# Side-chain swaps in a minibinder against a nuclear transport factor 2 family protein

The target is a nuclear transport factor 2 family protein from Maricaulis sp.

Target sequence: MGATVALTLVMTAPVLASRSEPGSDDCQNSAALSADEARVCANFHNMVEDARRLDAEAVLDHFWSDGFTAALAGELIRDFPGWADGYRSLLATTESLDRVDFPDVVVQTIAPDTILLLNTYDQLIVMQSQDVIEATGYGTQVWVRRDGEWRIIHIAGE

Starting binder: MKRLFKSEAENAWEAIGKAIRYLRKNGFGVDPHFTRRLLHAAFLAQSNGSSEAIVEIERDVDDDDDSVYVIIRRADSDKEYVVKLEE

Computed backbone of the complex, before any changes:
């Protein structure tokens, strides 16, 4: 959910030159990233751009449907088609994403084909109704490599 | 429990938007942690397919703190997703 909420609410933040900011984004420190971690960071950035364009199918292409799980608010979700349909309805209801910040991003290889990405987020959604939703929290994404491609297989949010 | 607000919406995302609008217009504090919990409830309500939703806001008049709750439900289900308004 955190990753899903973060994906819905993405603003292309200009890359700030400061690495001393209280927030820390591992994806902005390319020299410290392995090749696989850099690939996951690029995919995360592209997925964020896809969400900002409100392109639900492009966002969903960053997920593995086989084996998908999400954990949110004390509940486990295993139904990717159902979850994806819900996500499509969110973007269809959205007018614009006026603010999406990821102040902290942690990227950590935990196995040869498995990378953990943790993020905090601060987002503002403007709905087509003109209602405004502002939310903050953090999310967890598990990226796995299959057939040479890195995609998300698990998300959790707080 | 006293109902303060009830509305139907095309999906749970619109439902929570209406609830937030009501709360703001009526002087309730709505902060990003509360709205995060509303987003999570809406996501759960939509996580097995898109559906029309019903949102209610209720006040527990028997509670010493007069607690306020937002209740989100799919139109096709009796399952309630309840989020307590916290200060």
């Amino acid at each position: 959910m955190g990753a899903t909420v973060a994906l819905t609410l993405v603003m292309t933040a200009p890359v700030l030159a400061s690495r001393s900011e209280p927030g820390s984004d591992d994806c902005q420190n390319s020299a410290a990233l392995s090749a696989d971690e850099a690939r996951v960071c690029a995919n995360f950035h592209n997925m964020v751009e896809d969400a900002r364009r409100l392109d639900a199918e492009a966002v969903l292409d960053h997920f593995w449907s086989d084996g998908f799980t999400a954990a949110l608010a004390g509940e486990l979700i295993r139904d990717f088609p159902g979850w994806a349909d819900g996500y499509r309805s969110l973007l269809a209801t959205t007018e614009s994403l006026d603010r999406v910040d990821f102040p902290d991003v942690v990227v950590q290889t935990i196995a040869p084909d498995t990378i953990l990405l943790l993020n905090t987020y601060d987002q503002l959604i403007v709905m087509q109704s003109q209602d405004v939703i502002e939310a903050t929290g953090y999310g967890t994404q598990v990226w796995v490599r299959r057939d040479g491609e890195w995609r998300i297989i698990h998300i959790a949010g707080e | 429990m006293k109902r303060l607000f009830k509305s139907e919406a095309e999906n749970a995302w619109e439902a929570i938007g209406k609830a937030i609008r009501y709360l703001r217009k009526n002087g309730f504090g709505v902060d990003p942690h509360f709205t995060r919990r509303l987003l999570h409830a809406a996501f759960l309500a939509q996580s097995n397919g898109s559906s029309e939703a019903i949102v209610e806001i209720e006040r527990d008049v028997d509670d010493d703190d007069d607690s306020v709750y937002v209740i989100i439900r799919r139109a096709d289900s009796d399952k309630e997703y309840v989020v307590k308004l916290e200060e």

Everything said here about structures and binding comes from computational prediction, not measurement.

## How does the binder fare with K to H at position 18, R to K at position 21 and L to G at position 39?

Prediction: The modelled interface deteriorates, so the starting binder remains the parent sequence, the one each mutant is built from. In binder helix 2, glycine loses leucine's packing against target I125 and I133, probably leaving a hydrophobic gap. In helix 1, K21 lacks arginine's salt bridge to target D131, while position 18 stays peripheral.

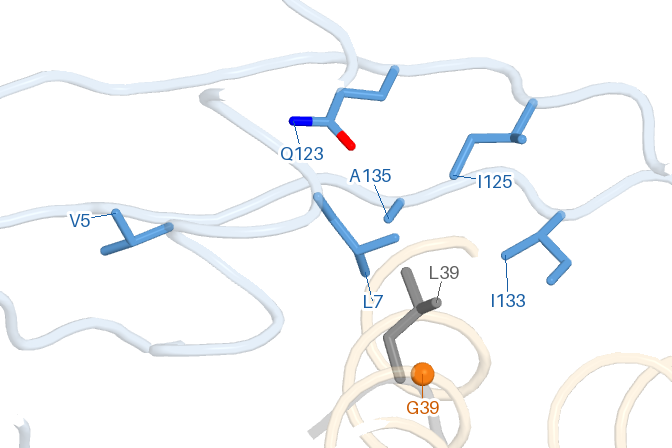
L to G at position 39, old side chain gray and new orange, with target residues including I125 and I133 in blue. Here and below, any dashes link polar atoms that lie close in one sampled model; the discussion ignores those that don't recur across predictions.

## What does N to T at position 11 do?

Prediction: The modelled interface improves, and this mutant becomes the parent sequence. Either loop residue only grazes target T93, so the benefit may be indirect. Binder P32 and R36 gain hydrogen bonds to the target backbone at T136 and E158, respectively, although some packing elsewhere is lost.

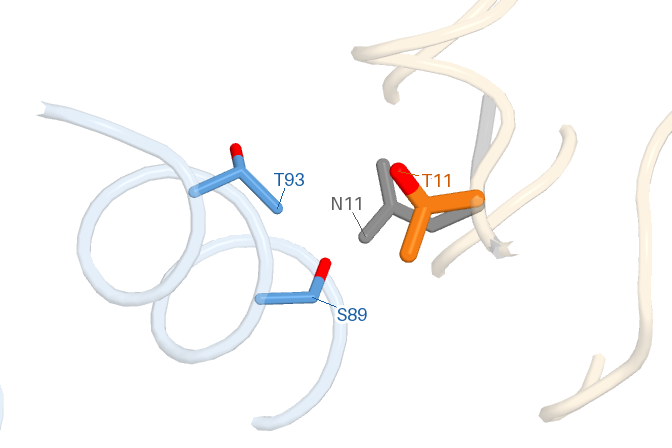
N to T at position 11, near target S89 and T93.

## What about P to L at position 32, H to S at position 33 and R to E at position 36?

Prediction: These helix 2 swaps are predicted to diminish binding greatly. L32 keeps its packing, but positions 32 and 36 lose their hydrogen bonds to the target backbone, and S33 makes no lasting contact. E36 bonds to target Y121, yet its charge may repel target E158.

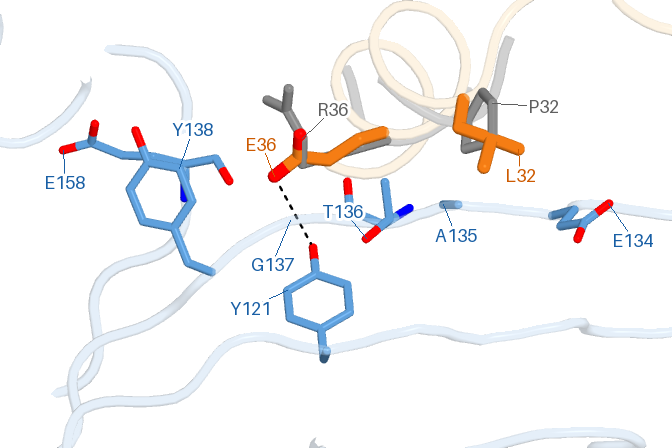
R to E at position 36 and P to L at position 32, near target Y121, T136 and E158.

## What follows from I to Q at position 20, Q to E at position 46 and S to P at position 47?

Prediction: The modelled interface deteriorates severely, and the binder cannot be placed reliably. Polar glutamine may suit target I133 less well than isoleucine does, and proline may distort helix 2.

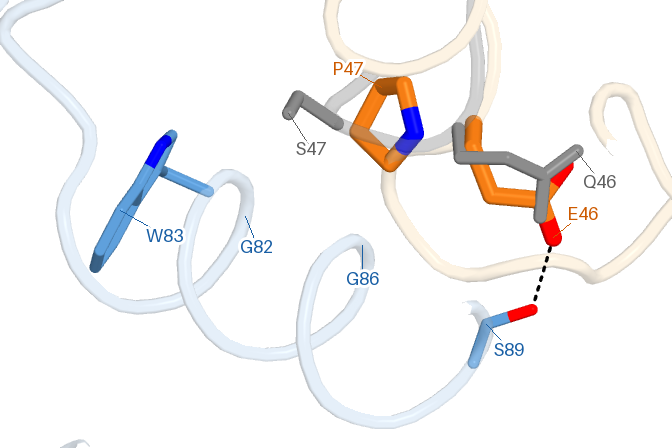
Q to E at position 46 and S to P at position 47, near target W83 and G86.

## How about E to Q at position 14, R to K at position 21 and F to M at position 43?

Prediction: Modelled binding is about the same, and the parent sequence stays. Lysine preserves the salt bridge to target D131, and methionine, also hydrophobic, covers the same target L72, W83, G86 and Y87 as phenylalanine. Q14 keeps target T93 but loses M127.

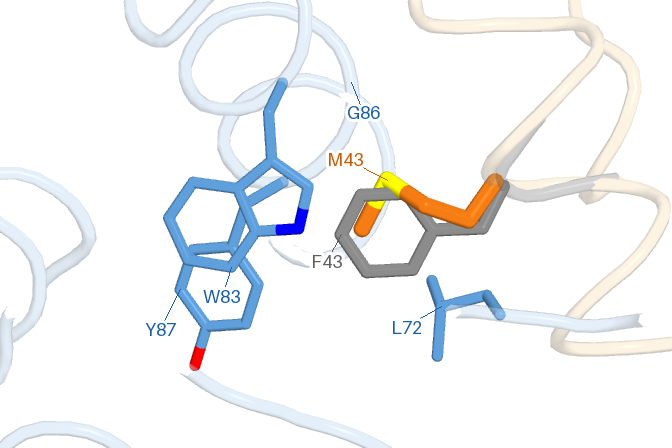
F to M at position 43, near target L72, W83 and Y87.

## What happens with G to K at position 17, R to L at position 21 and H to Q at position 33?

Prediction: Expected binding diminishes sharply, with no dependable placement. Leucine cannot form the salt bridge to target D131, and lysine may be too long where glycine brings helix 1 near target M127.

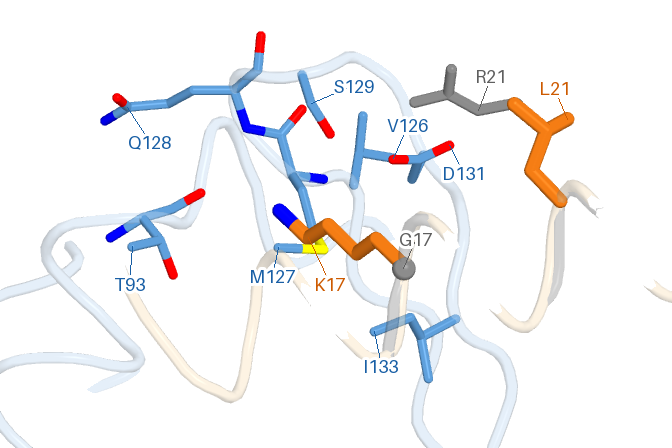
G to K at position 17 and R to L at position 21, overlaid on the parent's pose near target M127 and D131.

## What comes of I to T at position 16, K to E at position 18 and S to A at position 47?

Prediction: The modelled interface deteriorates greatly. The smaller threonine loses isoleucine's contact with target I133, and binder L39 leaves target I125. E18 and A47 remain marginal, though E18 puts negative charge near target D131.

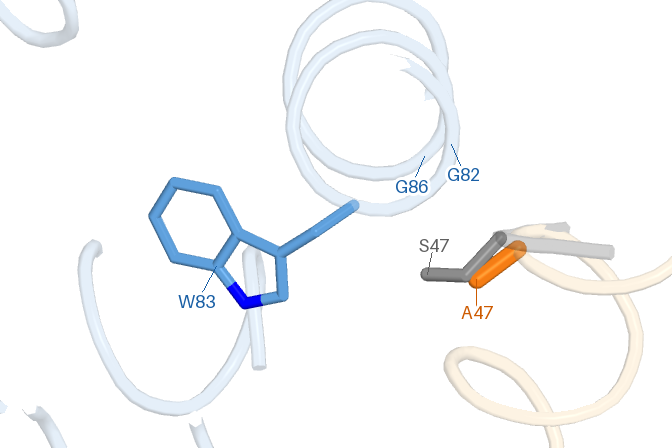
S to A at position 47, near target G82, W83 and G86.

## What about E to Y at position 14, I to Q at position 20 and P to S at position 32?

Prediction: This mutant is predicted to bind far less well. Q20 gives up the packing on target I133, and binder W13 and R24 lose hydrogen bonds to the target backbone, suggesting that helix 1 sits less snugly. Y14 reaches target S129, and S32 still bonds to target T136.

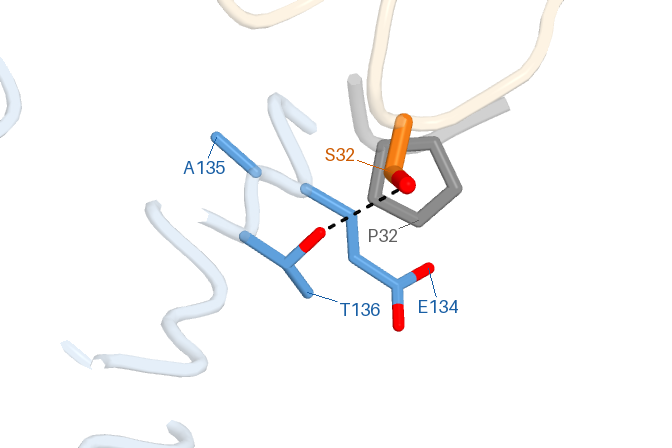
P to S at position 32, near target A135 and T136.

## What does R to Q at position 24 do?

Prediction: The swap is predicted to diminish binding. Arginine reaches from helix 1 to hydrogen-bond with the backbone of target V132. Glutamine makes no stable contact, probably because it is too short.

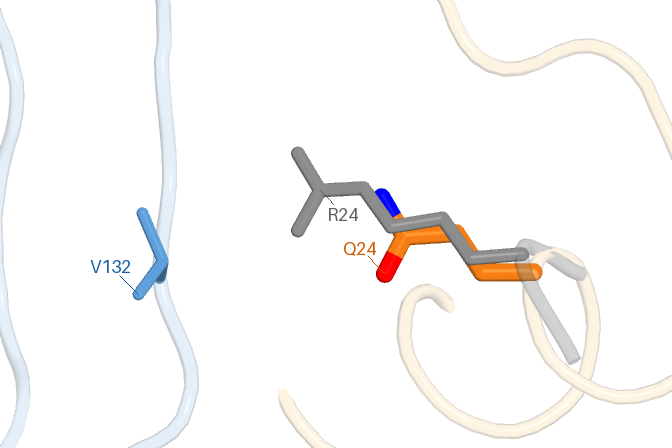
R to Q at position 24, near target V132.

## What follows from W to T at position 13, G to H at position 17 and S to T at position 47?

Prediction: The modelled interface deteriorates drastically, leaving the binder's position uncertain. Threonine probably cannot cover target S89 and L90 as tryptophan's broad ring does, and histidine may crowd helix 1 against the target.

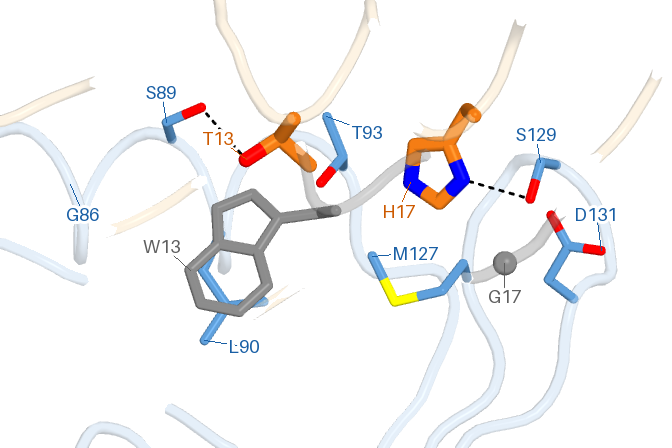
W to T at position 13 and G to H at position 17, near target L90 and M127.

## How about W to F at position 13, P to K at position 32 and H to N at position 40?

Prediction: Together these swaps are predicted to boost binding, and all enter the parent sequence. F13 loses tryptophan's hydrogen bonds but still lies against target S89 and L90. K32 trades a backbone hydrogen bond for a salt bridge to target D122, a plausible gain despite the target's positive R99 nearby. N40 keeps contact with target L72.

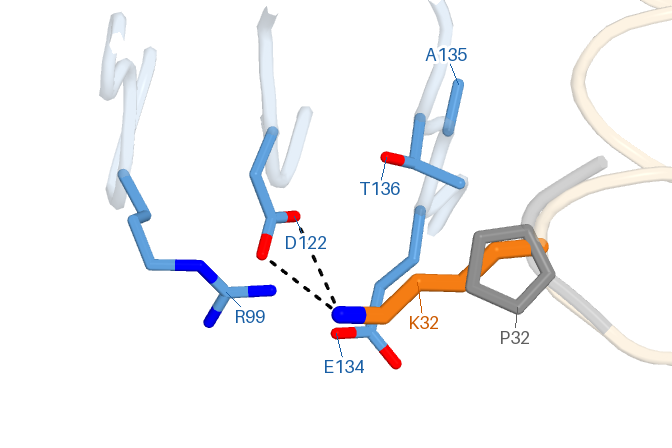
P to K at position 32, near target R99 and D122.

## What happens with F to T at position 13, R to E at position 21 and Y to Q at position 81?

Prediction: Modelled binding diminishes steeply, and no reliable complex emerges. The ring against target L90 is gone, and glutamate would likely repel target D131. Position 81, in strand 4, hardly meets the target in the parent sequence.

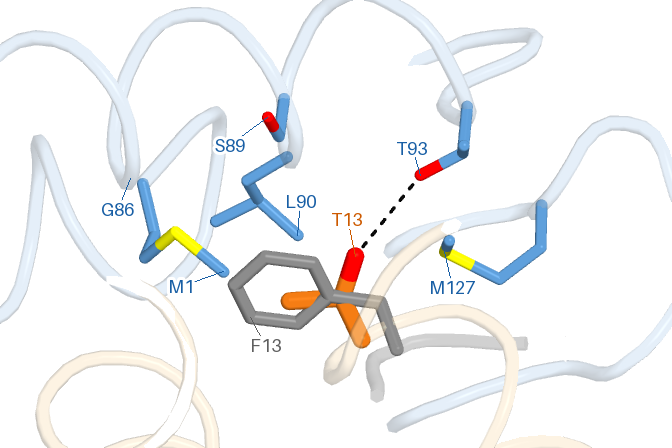
F to T at position 13, near target S89 and L90.

## What comes of K to R at position 32, R to Y at position 36 and Q to S at position 46?

Prediction: The modelled interface deteriorates greatly. Y36 makes new hydrogen bonds but forfeits a salt bridge to target E158, and the short S46 no longer reaches target S89. Binder N40 and F43 also leave target L72. These losses apparently outweigh R32's extra salt bridge to target E134.

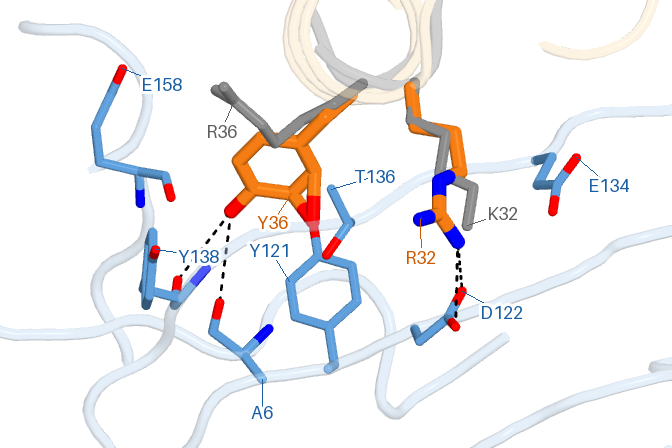
R to Y at position 36 and K to R at position 32, near target Y121, D122 and E158.

## What does F to M at position 43 do alone?

Prediction: The modelled interface holds roughly steady, and the parent sequence keeps F43. Methionine retains the same partners and adds target M1, suggesting that hydrophobic bulk matters more here than a ring.

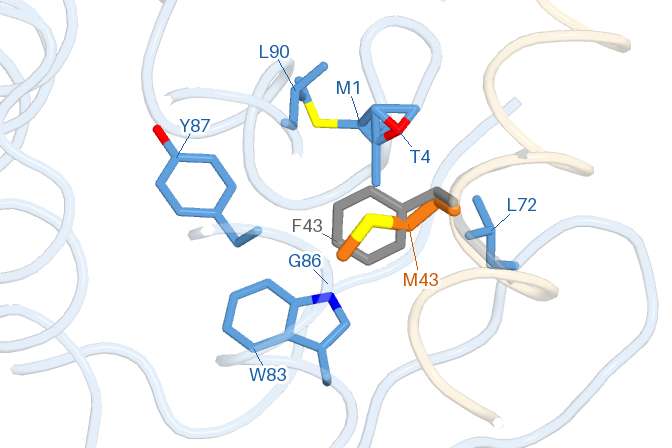
F to M at position 43, near target M1, L72 and W83.

## What about E to D at position 14, R to D at position 21 and K to R at position 32?

Prediction: The combination is predicted to diminish binding. The likeliest cause is D21, which turns attraction to target D131 into a pairing of like charges. The shorter D14 withdraws from target T93, while R32 keeps the salt bridge to target D122.

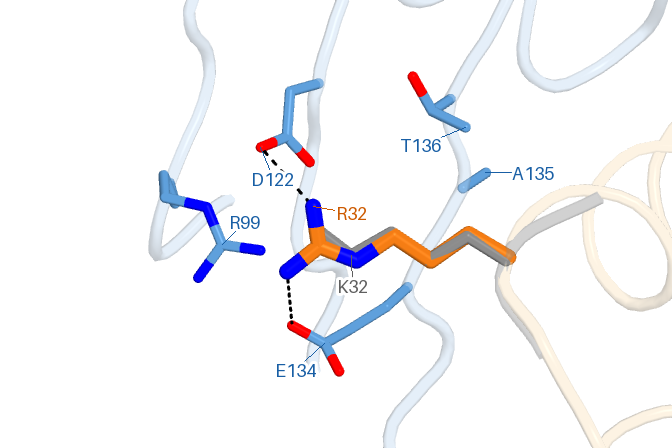
K to R at position 32, near target R99 and D122.

## How about E to M at position 14, R to Y at position 24 and F to T at position 43?

Prediction: The modelled interface deteriorates severely, with no trustworthy placement. Threonine is probably too small for the patch around target W83, and tyrosine may not reproduce arginine's bond to target V132.

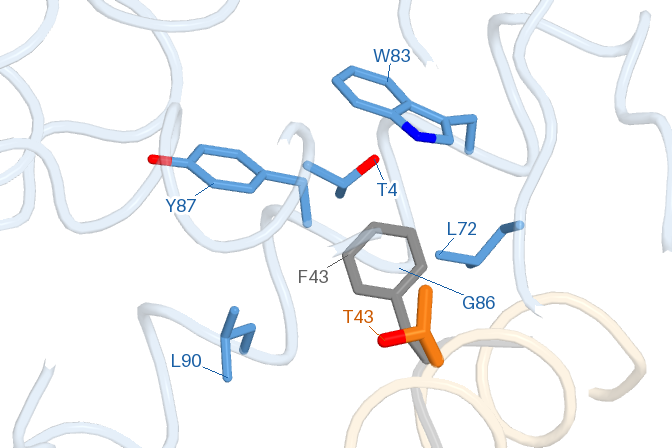
F to T at position 43, overlaid on the parent's pose near target L72, W83 and Y87.

## What happens with G to S at position 17, I to V at position 20 and S to K at position 50?

Prediction: The modelled interface improves, and this mutant becomes the parent sequence. Serine's small hydroxyl side chain suits the polar target S129 and D131, and S17 hydrogen-bonds to both. V20 rests against target I133, and K50 adds a salt bridge from a loop to target D85. Binder I16 loses its contact with target I133, and no single swap can be credited.

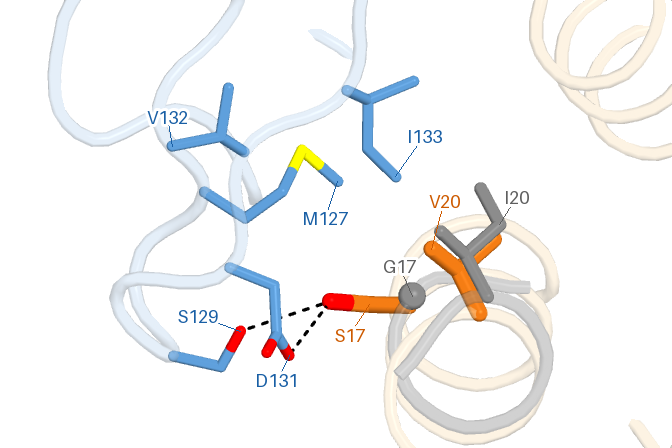
G to S at position 17 and I to V at position 20, near target S129, D131 and I133.

## What follows from F to M at position 43, Q to E at position 46 and S to V at position 47?

Prediction: Expected binding is essentially unchanged, and the parent sequence stays. M43 also reaches the target's first residues, E46 keeps the hydrogen bond to target S89, and V47 meets target I77 and G82. The contacts do not explain why this extra packing brings no gain.

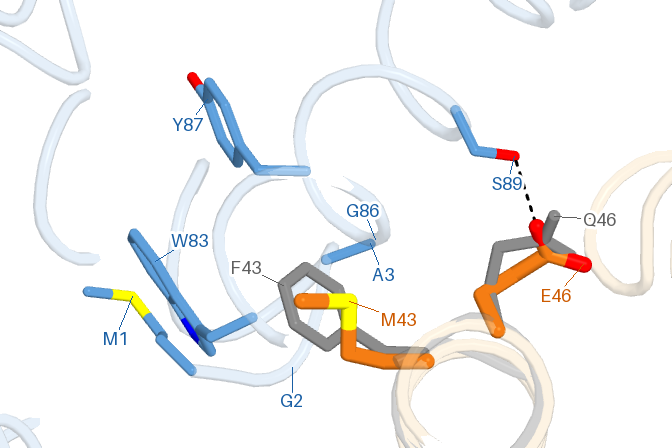
F to M at position 43 and Q to E at position 46, near target W83, Y87 and S89.

## Which design comes out on top?

The best design carries T11, F13, S17, V20, K32, N40 and K50. Its interface is confidently modelled, and it is predicted to bind far better than the start.

Final binder: MKRLFKSEAETAFEAISKAVRYLRKNGFGVDKHFTRRLLNAAFLAQSNGKSEAIVEIERDVDDDDDSVYVIIRRADSDKEYVVKLEE

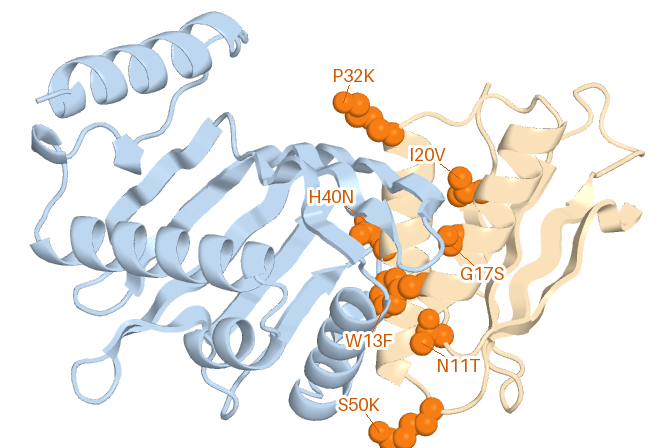
The final complex, target pale blue and binder pale orange, with changed side chains as orange spheres.

## What does this target want from a binder?

The predictions favor hydrophobic side chains on both binder helices: an aromatic at 13 against target L90, valine or isoleucine at 20 and leucine at 39 around target I133, and phenylalanine or methionine at 43, with L44, around target L72.

Around this core they favor positive residues at binder positions 21, 32, 36 and 50, facing target D131, D122, E158 and D85. They also favor threonine at 11, a small polar serine at 17, and arginine at 24 to reach the target backbone.

They disfavor acidic residues at 21 or 36, small ones at 13, 39 or 43, polar ones at 16 or 20, bulky ones at 17 and proline at 47. These warnings are inferences, since each comes from mutants carrying several swaps.